# A nanobody against a Mycoplasmoides thioredoxin family protein

The starting design is a 124-residue nanobody that lays its CDR3 along a strand of the target, a thioredoxin family protein from Mycoplasmoides, while CDR2 rests against a helix. All structures and outcomes here are computed, with each effect judged by comparing predicted interfaces, and nothing is measured.

Target sequence: MSGFKLIKLSELEKILDDTSQPLDKPLVVLFKWEKCGVCTVNVPIIEKLLSSPEVIGTTYNYWIDVDKEDIWEEDQNNPRWQITVAPTYHVYDKNRKLVFEHRAFLSLEILKDVIQKQI

Starting nanobody: QVQLQESGGGLVQAGGSLKLSCTASGLISDIKTMGWFRQIARKKREFVASIDTEYGITNYLDSVKGRFIISRDDAKNTLYLQMNSLKPEDTAVYYCAASMVLSTDGLAIAFDYWGQGTQVTVSS

The predicted pose of the binder on its target:
Amino acid sequence: MSGFKLIKLSELEKILDDTSQPLDKPLVVLFKWEKCGVCTVNVPIIEKLLSSPEVIGTTYNYWIDVDKEDIWEEDQNNPRWQITVAPTYHVYDKNRKLVFEHRAFLSLEILKDVIQKQI
Amino acid sequence: QVQLQESGGGLVQAGGSLKLSCTASGLISDIKTMGWFRQIARKKREFVASIDTEYGITNYLDSVKGRFIISRDDAKNTLYLQMNSLKPEDTAVYYCAASMVLSTDGLAIAFDYWGQGTQVTVSS
Repeated sequence: MSGFKLIKLSELEKILDDTSQPLDKPLVVLFKWEKCGVCTVNVPIIEKLLSSPEVIGTTYNYWIDVDKEDIWEEDQNNPRWQITVAPTYHVYDKNRKLVFEHRAFLSLEILKDVIQKQI
Repeated sequence: QVQLQESGGGLVQAGGSLKLSCTASGLISDIKTMGWFRQIARKKREFVASIDTEYGITNYLDSVKGRFIISRDDAKNTLYLQMNSLKPEDTAVYYCAASMVLSTDGLAIAFDYWGQGTQVTVSS
């Protein structure tokens, strides 16, 4: 699958909190909700990168529904995931360490460079 | 194991300028984002400006845009904040900060390393 796969926050946390062995690929995680205006422009561009010959298959690509998971910063209900803007992009390396973040519109060239440094 | 040392603070009249410096030492090759924060007495630290070490993308607090300029000298491992057109409201302790996370928006990450701060006082 070349695009972002919707997962529950609990599944993302299980992936990130499992320290038994390195991941075989880095993670690209997108935080958004379905009606996000900037996302409707930006996310298709990013998904085209993720399906490109240089990148396809080199990362796990997930998205989290910020509304359904109730992780907006203003709610203060989940101090781990205080999201302030959608889209928000994270990249985690194979050791599950956060190595990149960006809020709002993300340049595909920046993300491509970040991914290539992690594979 | 990154140490940050600020300098350049002081007393200046409103409308004046100051240039803050922050020299990084230790395991500096892993620093991906640097920034300036300020703290007015009894308030939370406030983001002022940031710059990333990969792309040089800068971000600013809206109230300082056009007056403050963040920059880096990679050869000296030094971060700068040029502060122009200073106002009494800019009076604060200014802190240098660094992170190992590459952030091109500067606002969404926790900074791991902090300097001790330098006082800037703007008299009216």

Numbering runs sequentially along each chain and follows no antibody scheme. Binder residues 101 to 109 cover the target from Leu98 to Arg103, with Leu102 of the binder making backbone hydrogen bonds to the target's Val99 and Glu101. On the helix, binder Glu54 forms a salt bridge with target Lys117.

## The helix contact and the CDR3 flank

The first design is Y55R/L107A. Binder Tyr55 rests on the target's Ile110 and hydrogen-bonds to its Asp113, while binder Leu107 lies against target Arg103. The pair seems to diminish predicted affinity. No reliable pose emerges. Both replacements give up hydrophobic surface, and either could be responsible.

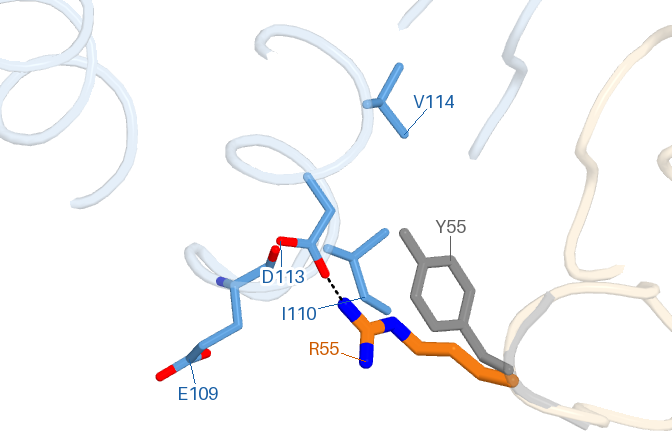
Y55R near target Glu109, Ile110, Asp113 and Val114, with the old side chain gray, the new one orange and target residues blue. Each close-up shows one of several predicted models, with close polar atoms joined by dashes; only those that persist from model to model count as bonds in the text.

I57S replaces a CDR2 isoleucine that only grazes target Ile110. Modelled with the target, this variant is seemingly a weaker binder. Its placement is uncertain, which so marginal a contact hardly explains; perhaps the isoleucine helps shape CDR2.

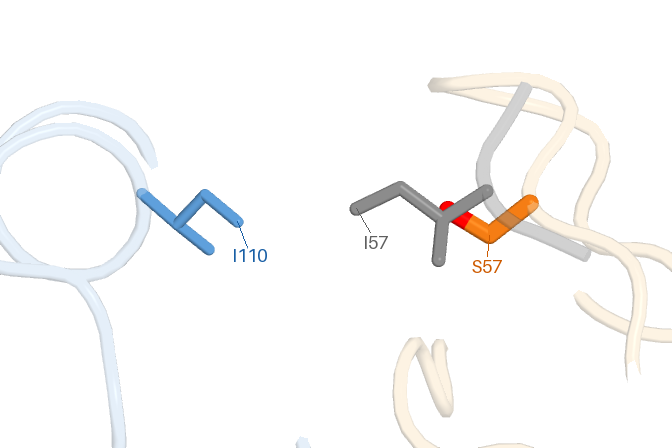
I57S beside target Ile110.

## The CDR3 turn beside target Arg103

Next comes D105N/A108S. Binder Asp105 lies against target His102 and Arg103, making a salt bridge and a hydrogen bond with the arginine, but it also sits near the like charge of target Glu101. Binder Ala108 touches the same arginine. Predicted binding improves, and this becomes the running best.

Asn105 keeps the His102 contact and makes several hydrogen bonds with Arg103, including one between backbones. Ser108 hydrogen-bonds to Glu101, and binder Thr104 now meets target Phe100. Removing the repulsion may be worth more than the lost salt bridge, though the serine could equally contribute.

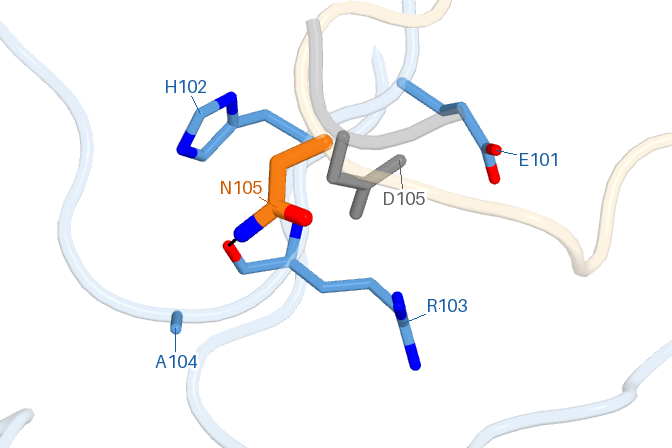
D105N with target Glu101, His102, Arg103 and Ala104.

G106L adds a side chain where the binder's glycine just brushes target Glu101 and Arg103. The predicted affinity falls sharply. The complex has no dependable pose, and I suspect the loop needs either the small size of glycine or its backbone freedom.

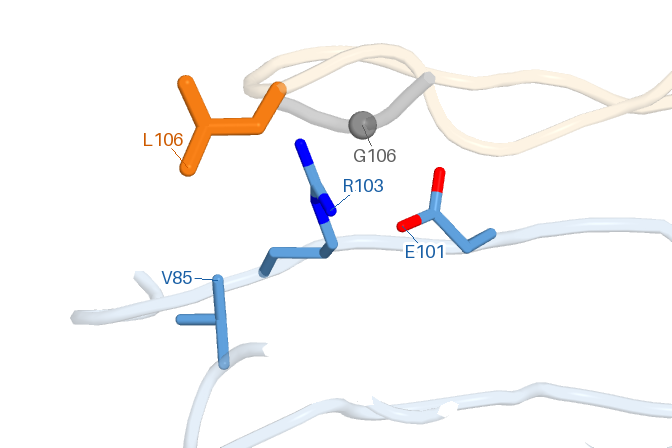
G106L near target Val85, Glu101 and Arg103.

G106Y puts an aromatic ring at that same lightly touching position. My read of the prediction is a large loss in affinity. Again the binder cannot be placed with confidence. Two different bulky residues fare alike, which suggests little tolerance for bulk here.

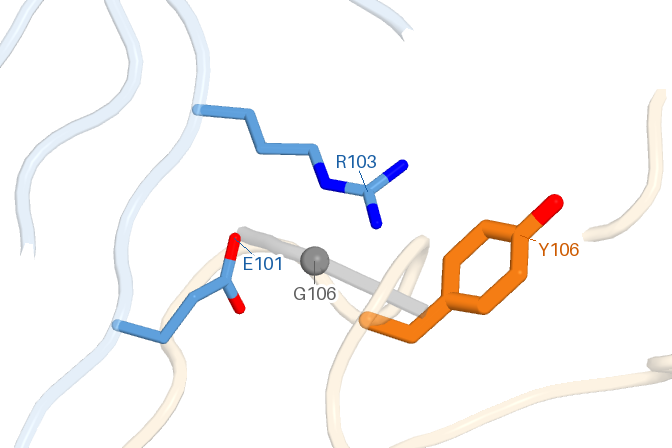
G106Y near target Glu101 and Arg103.

In N105Y/I109K, the binder gives up Asn105, with its His102 contact and Arg103 hydrogen bonds, and Ile109, which leans on target Glu101. The modelled binder likely ranks below the running best. No convincing pose results. Lysine might in principle pair with the glutamate, but its effect cannot be separated from possible crowding by the tyrosine.

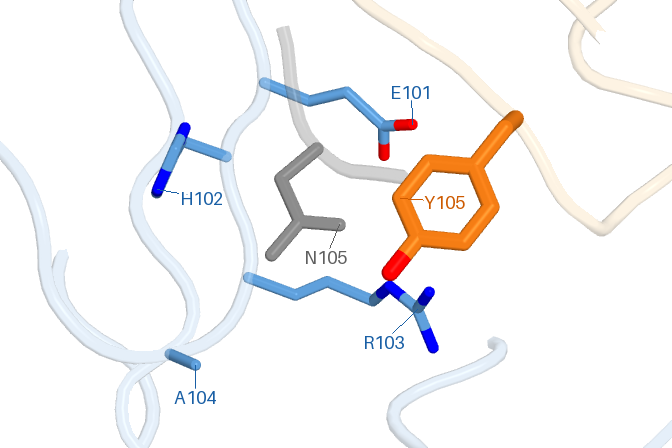
N105Y laid onto the earlier design's pose, with target Glu101, His102, Arg103 and Ala104.

## CDR3 along the target strand

V101I/S103T adds one carbon at each of two binder positions. Val101 nestles against target Leu98, Val99 and Phe100, and Ser103 touches and hydrogen-bonds to target Glu101. These replacements seem to diminish predicted affinity greatly. The model settles on no clear arrangement, so there are no contacts to show which one is responsible.

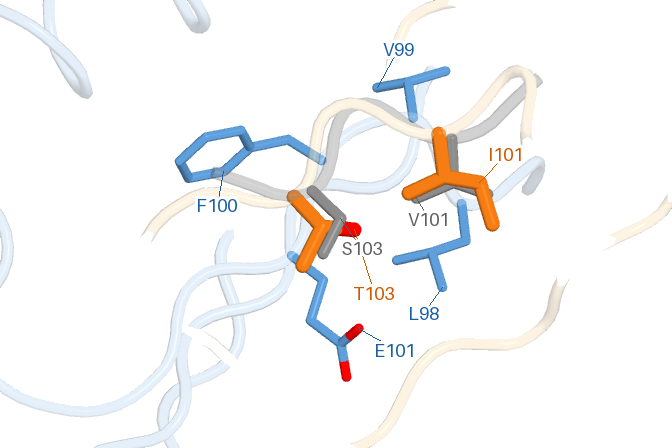
V101I/S103T against target Leu98, Val99, Phe100 and Glu101.

S103Y/L107E changes the binder serine that bonds to target Glu101 and the leucine that lies on target Arg103. In the model, this variant is seemingly a much weaker binder. Its pose is unresolved. Tyrosine may be too long to keep the serine's hydrogen bond, and the new glutamate may bring unwelcome charge near Glu101.

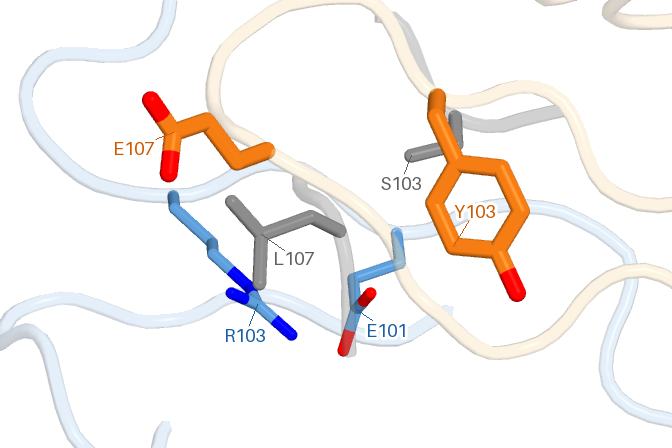
S103Y/L107E with target Glu101 and Arg103.

N105S shortens the binder residue that touches target His102 and hydrogen-bonds with Arg103. Relative to the running best, computed binding improves, and the serine is carried forward.

Ser105 contacts both of those target residues, keeps hydrogen bonds with Arg103 and adds one to Glu101. Binder Ser108 now touches Arg103, while Thr104 loses its contact with target Phe100. The likely advantage is a small hydroxyl that can donate to the glutamate which the original aspartate faced with a like charge.

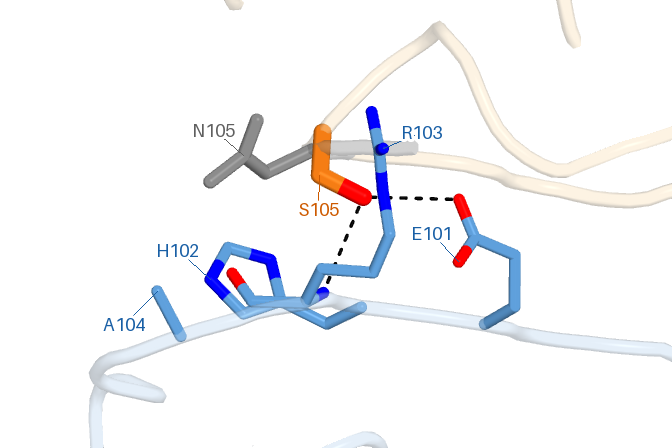
N105S with target Glu101, His102, Arg103 and Ala104.

S103H/S105T alters two binder serines that hydrogen-bond to target Glu101, the latter also engaging His102 and Arg103. The expected affinity falls steeply. No trustworthy pose is found. Threonine retains a hydroxyl but adds a branch, and histidine is considerably larger, so either might disturb the bonding around the glutamate.

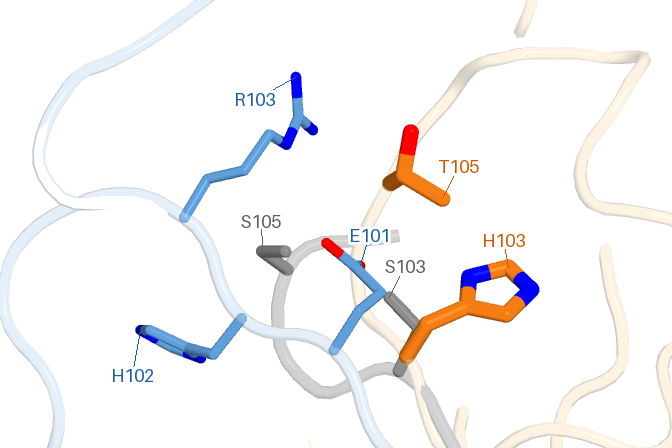
S103H/S105T laid onto the earlier design's pose, with target Glu101, His102 and Arg103.

The next design is L102I/T104N. Binder Leu102 pairs its backbone with target Val99 and Glu101 and covers Phe100. Binder Thr104 makes a backbone hydrogen bond with Glu101 and another hydrogen bond to target His102. I read the model as a probable gain in affinity, and both replacements join the running best.

Ile102 reproduces the leucine's contacts. Asn104 keeps the backbone pairing, lies against His102 and Arg103, and hydrogen-bonds to the arginine's backbone, as Ser105 ceases to do. Ser105 also lets go of His102, and binder Ser103 loses its packing on Glu101. Meanwhile binder Tyr55 reaches target Val114, and binder Val101 meets target Val99. The loop may simply seat better, though neither replacement is tested alone.

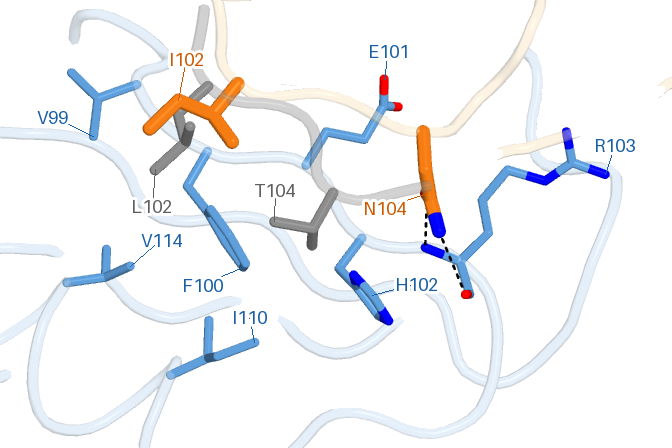
L102I/T104N with target Val99 through Arg103, Ile110 and Val114.

S103T/A110R combines a change to the binder serine bonded to target Glu101 with one at binder Ala110, which has no consistent target contact. The binder is predicted to rank far above the running best, and takes its place.

Thr103 keeps the hydrogen bond. Arg110 stretches across target Leu98 and Glu101 and forms a salt bridge with the glutamate. Binder Ser105 now also packs against Glu101, and Leu107 touches target Gln82. The new charge pair is the most plausible explanation, although the threonine may share the credit. Threonine is evidently acceptable in this setting, which casts some suspicion on V101I in the earlier pairing.

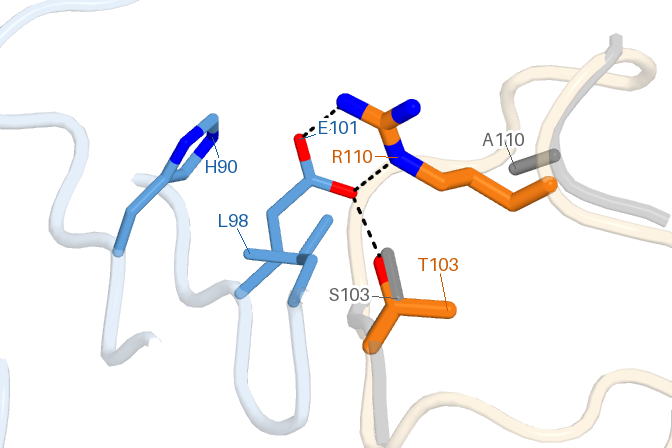
S103T/A110R with target His90, Leu98 and Glu101.

T103H removes the binder hydroxyl that hydrogen-bonds to target Glu101. This seems to diminish modelled affinity. His103 touches the glutamate without bonding to it, and binder Ser105 loses its packing against Glu101 and Arg103. The position appears to suit a short hydroxyl side chain, consistent with the earlier histidine and tyrosine designs.

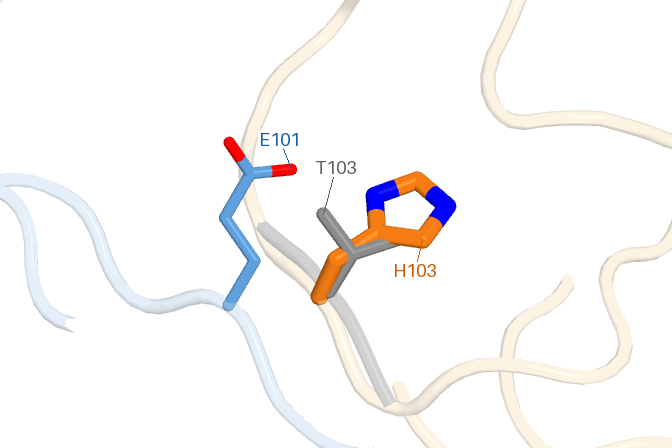
T103H beside target Glu101.

## CDR2 and CDR3 across helix and strand

I57V/S105N trims binder Ile57, which now rests on target His102 and Ile110, and replaces the serine that hydrogen-bonds with target Glu101 and Arg103. The variant is modelled as a much weaker binder. It has no secure pose. Asparagine was accommodated at 105 earlier, though less favorably than serine, so the shorter valine or the remodelled loop may also matter.

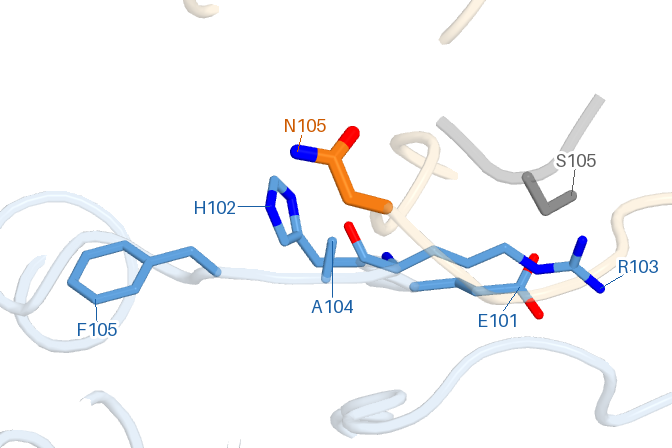
S105N laid onto the earlier design's pose, with target Glu101, His102, Arg103, Ala104 and Phe105.

E54D/R110D changes both binder residues that form salt bridges. Glu54 pairs with target Lys117 while lying near Asp113, and Arg110 pairs with target Glu101 and covers Leu98. Predicted binding deteriorates greatly.

Asp54 keeps its salt bridge, but Asp110 confronts Glu101 with a like charge. Binder Ser105 also loses its hydrogen bond to Glu101 and its packing on Arg103. The charge reversal is the likelier cause, although it is not isolated.

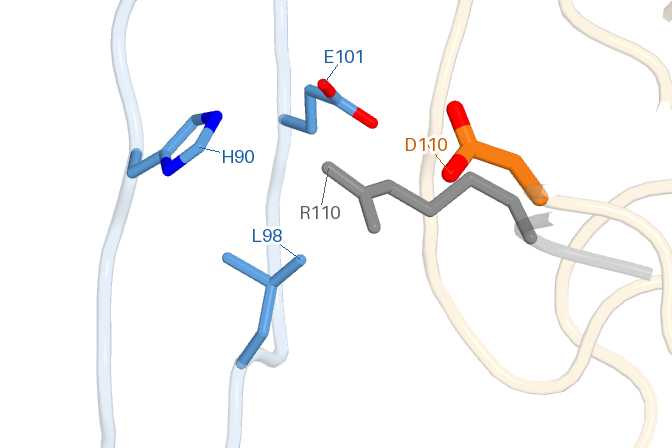
R110D with target His90, Leu98 and Glu101.

I57V/I102E shortens the binder isoleucine on target His102 and Ile110, and puts an acid in place of the one that pairs with the target strand and covers Phe100. The computed affinity falls a long way. The binder's position is again uncertain. A carboxylate against phenylalanine should be costly, but both designs containing I57V fare poorly, so the valine remains a suspect too.

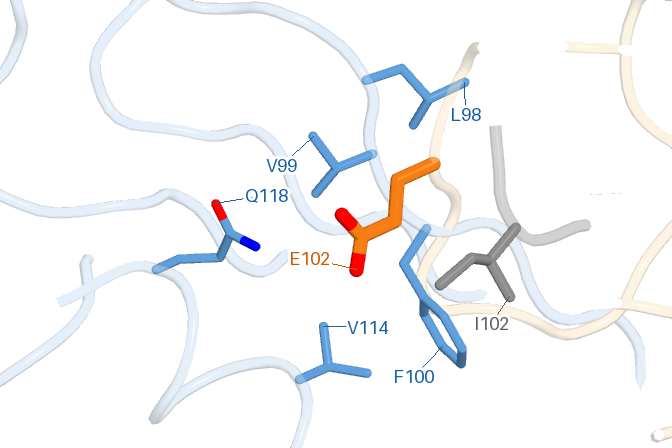
I102E laid onto the earlier design's pose, with target Leu98, Val99, Phe100, Val114 and Gln118.

## What the target wants

The best design overall is the one reached with S103T/A110R. It carries L102I/S103T/T104N/D105S/A108S/A110R, has a confidently modelled interface, and is predicted to bind far better than the start.

Final nanobody: QVQLQESGGGLVQAGGSLKLSCTASGLISDIKTMGWFRQIARKKREFVASIDTEYGITNYLDSVKGRFIISRDDAKNTLYLQMNSLKPEDTAVYYCAASMVITNSGLSIRFDYWGQGTQVTVSS

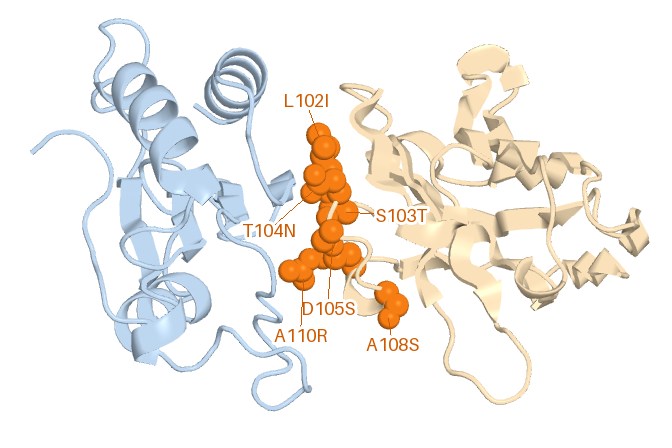
The whole final complex, with the target pale blue, the binder pale orange and side chains that differ from the start as orange spheres.

The predictions favor a CDR3 that pairs with the target strand through the backbones of binder positions 102 and 104 and surrounds target Glu101 with complementary groups. That means short hydroxyl side chains at 103 and 105 and arginine at 110. They also favor valine at binder 101 and a branched hydrophobic residue at 102, covering target Leu98 to Phe100, with asparagine at 104 against His102 and Arg103.

In CDR2, the favored design keeps an acid at 54 for target Lys117, tyrosine at 55 against the helix, and isoleucine at 57 between target His102 and Ile110.

The predictions argue most directly against bulk in place of binder Gly106, histidine at 103 and serine at 57. With less certainty, because these replacements come in pairs, they discourage acids near target Glu101 or Phe100 and aromatic rings at binder 103 or 105.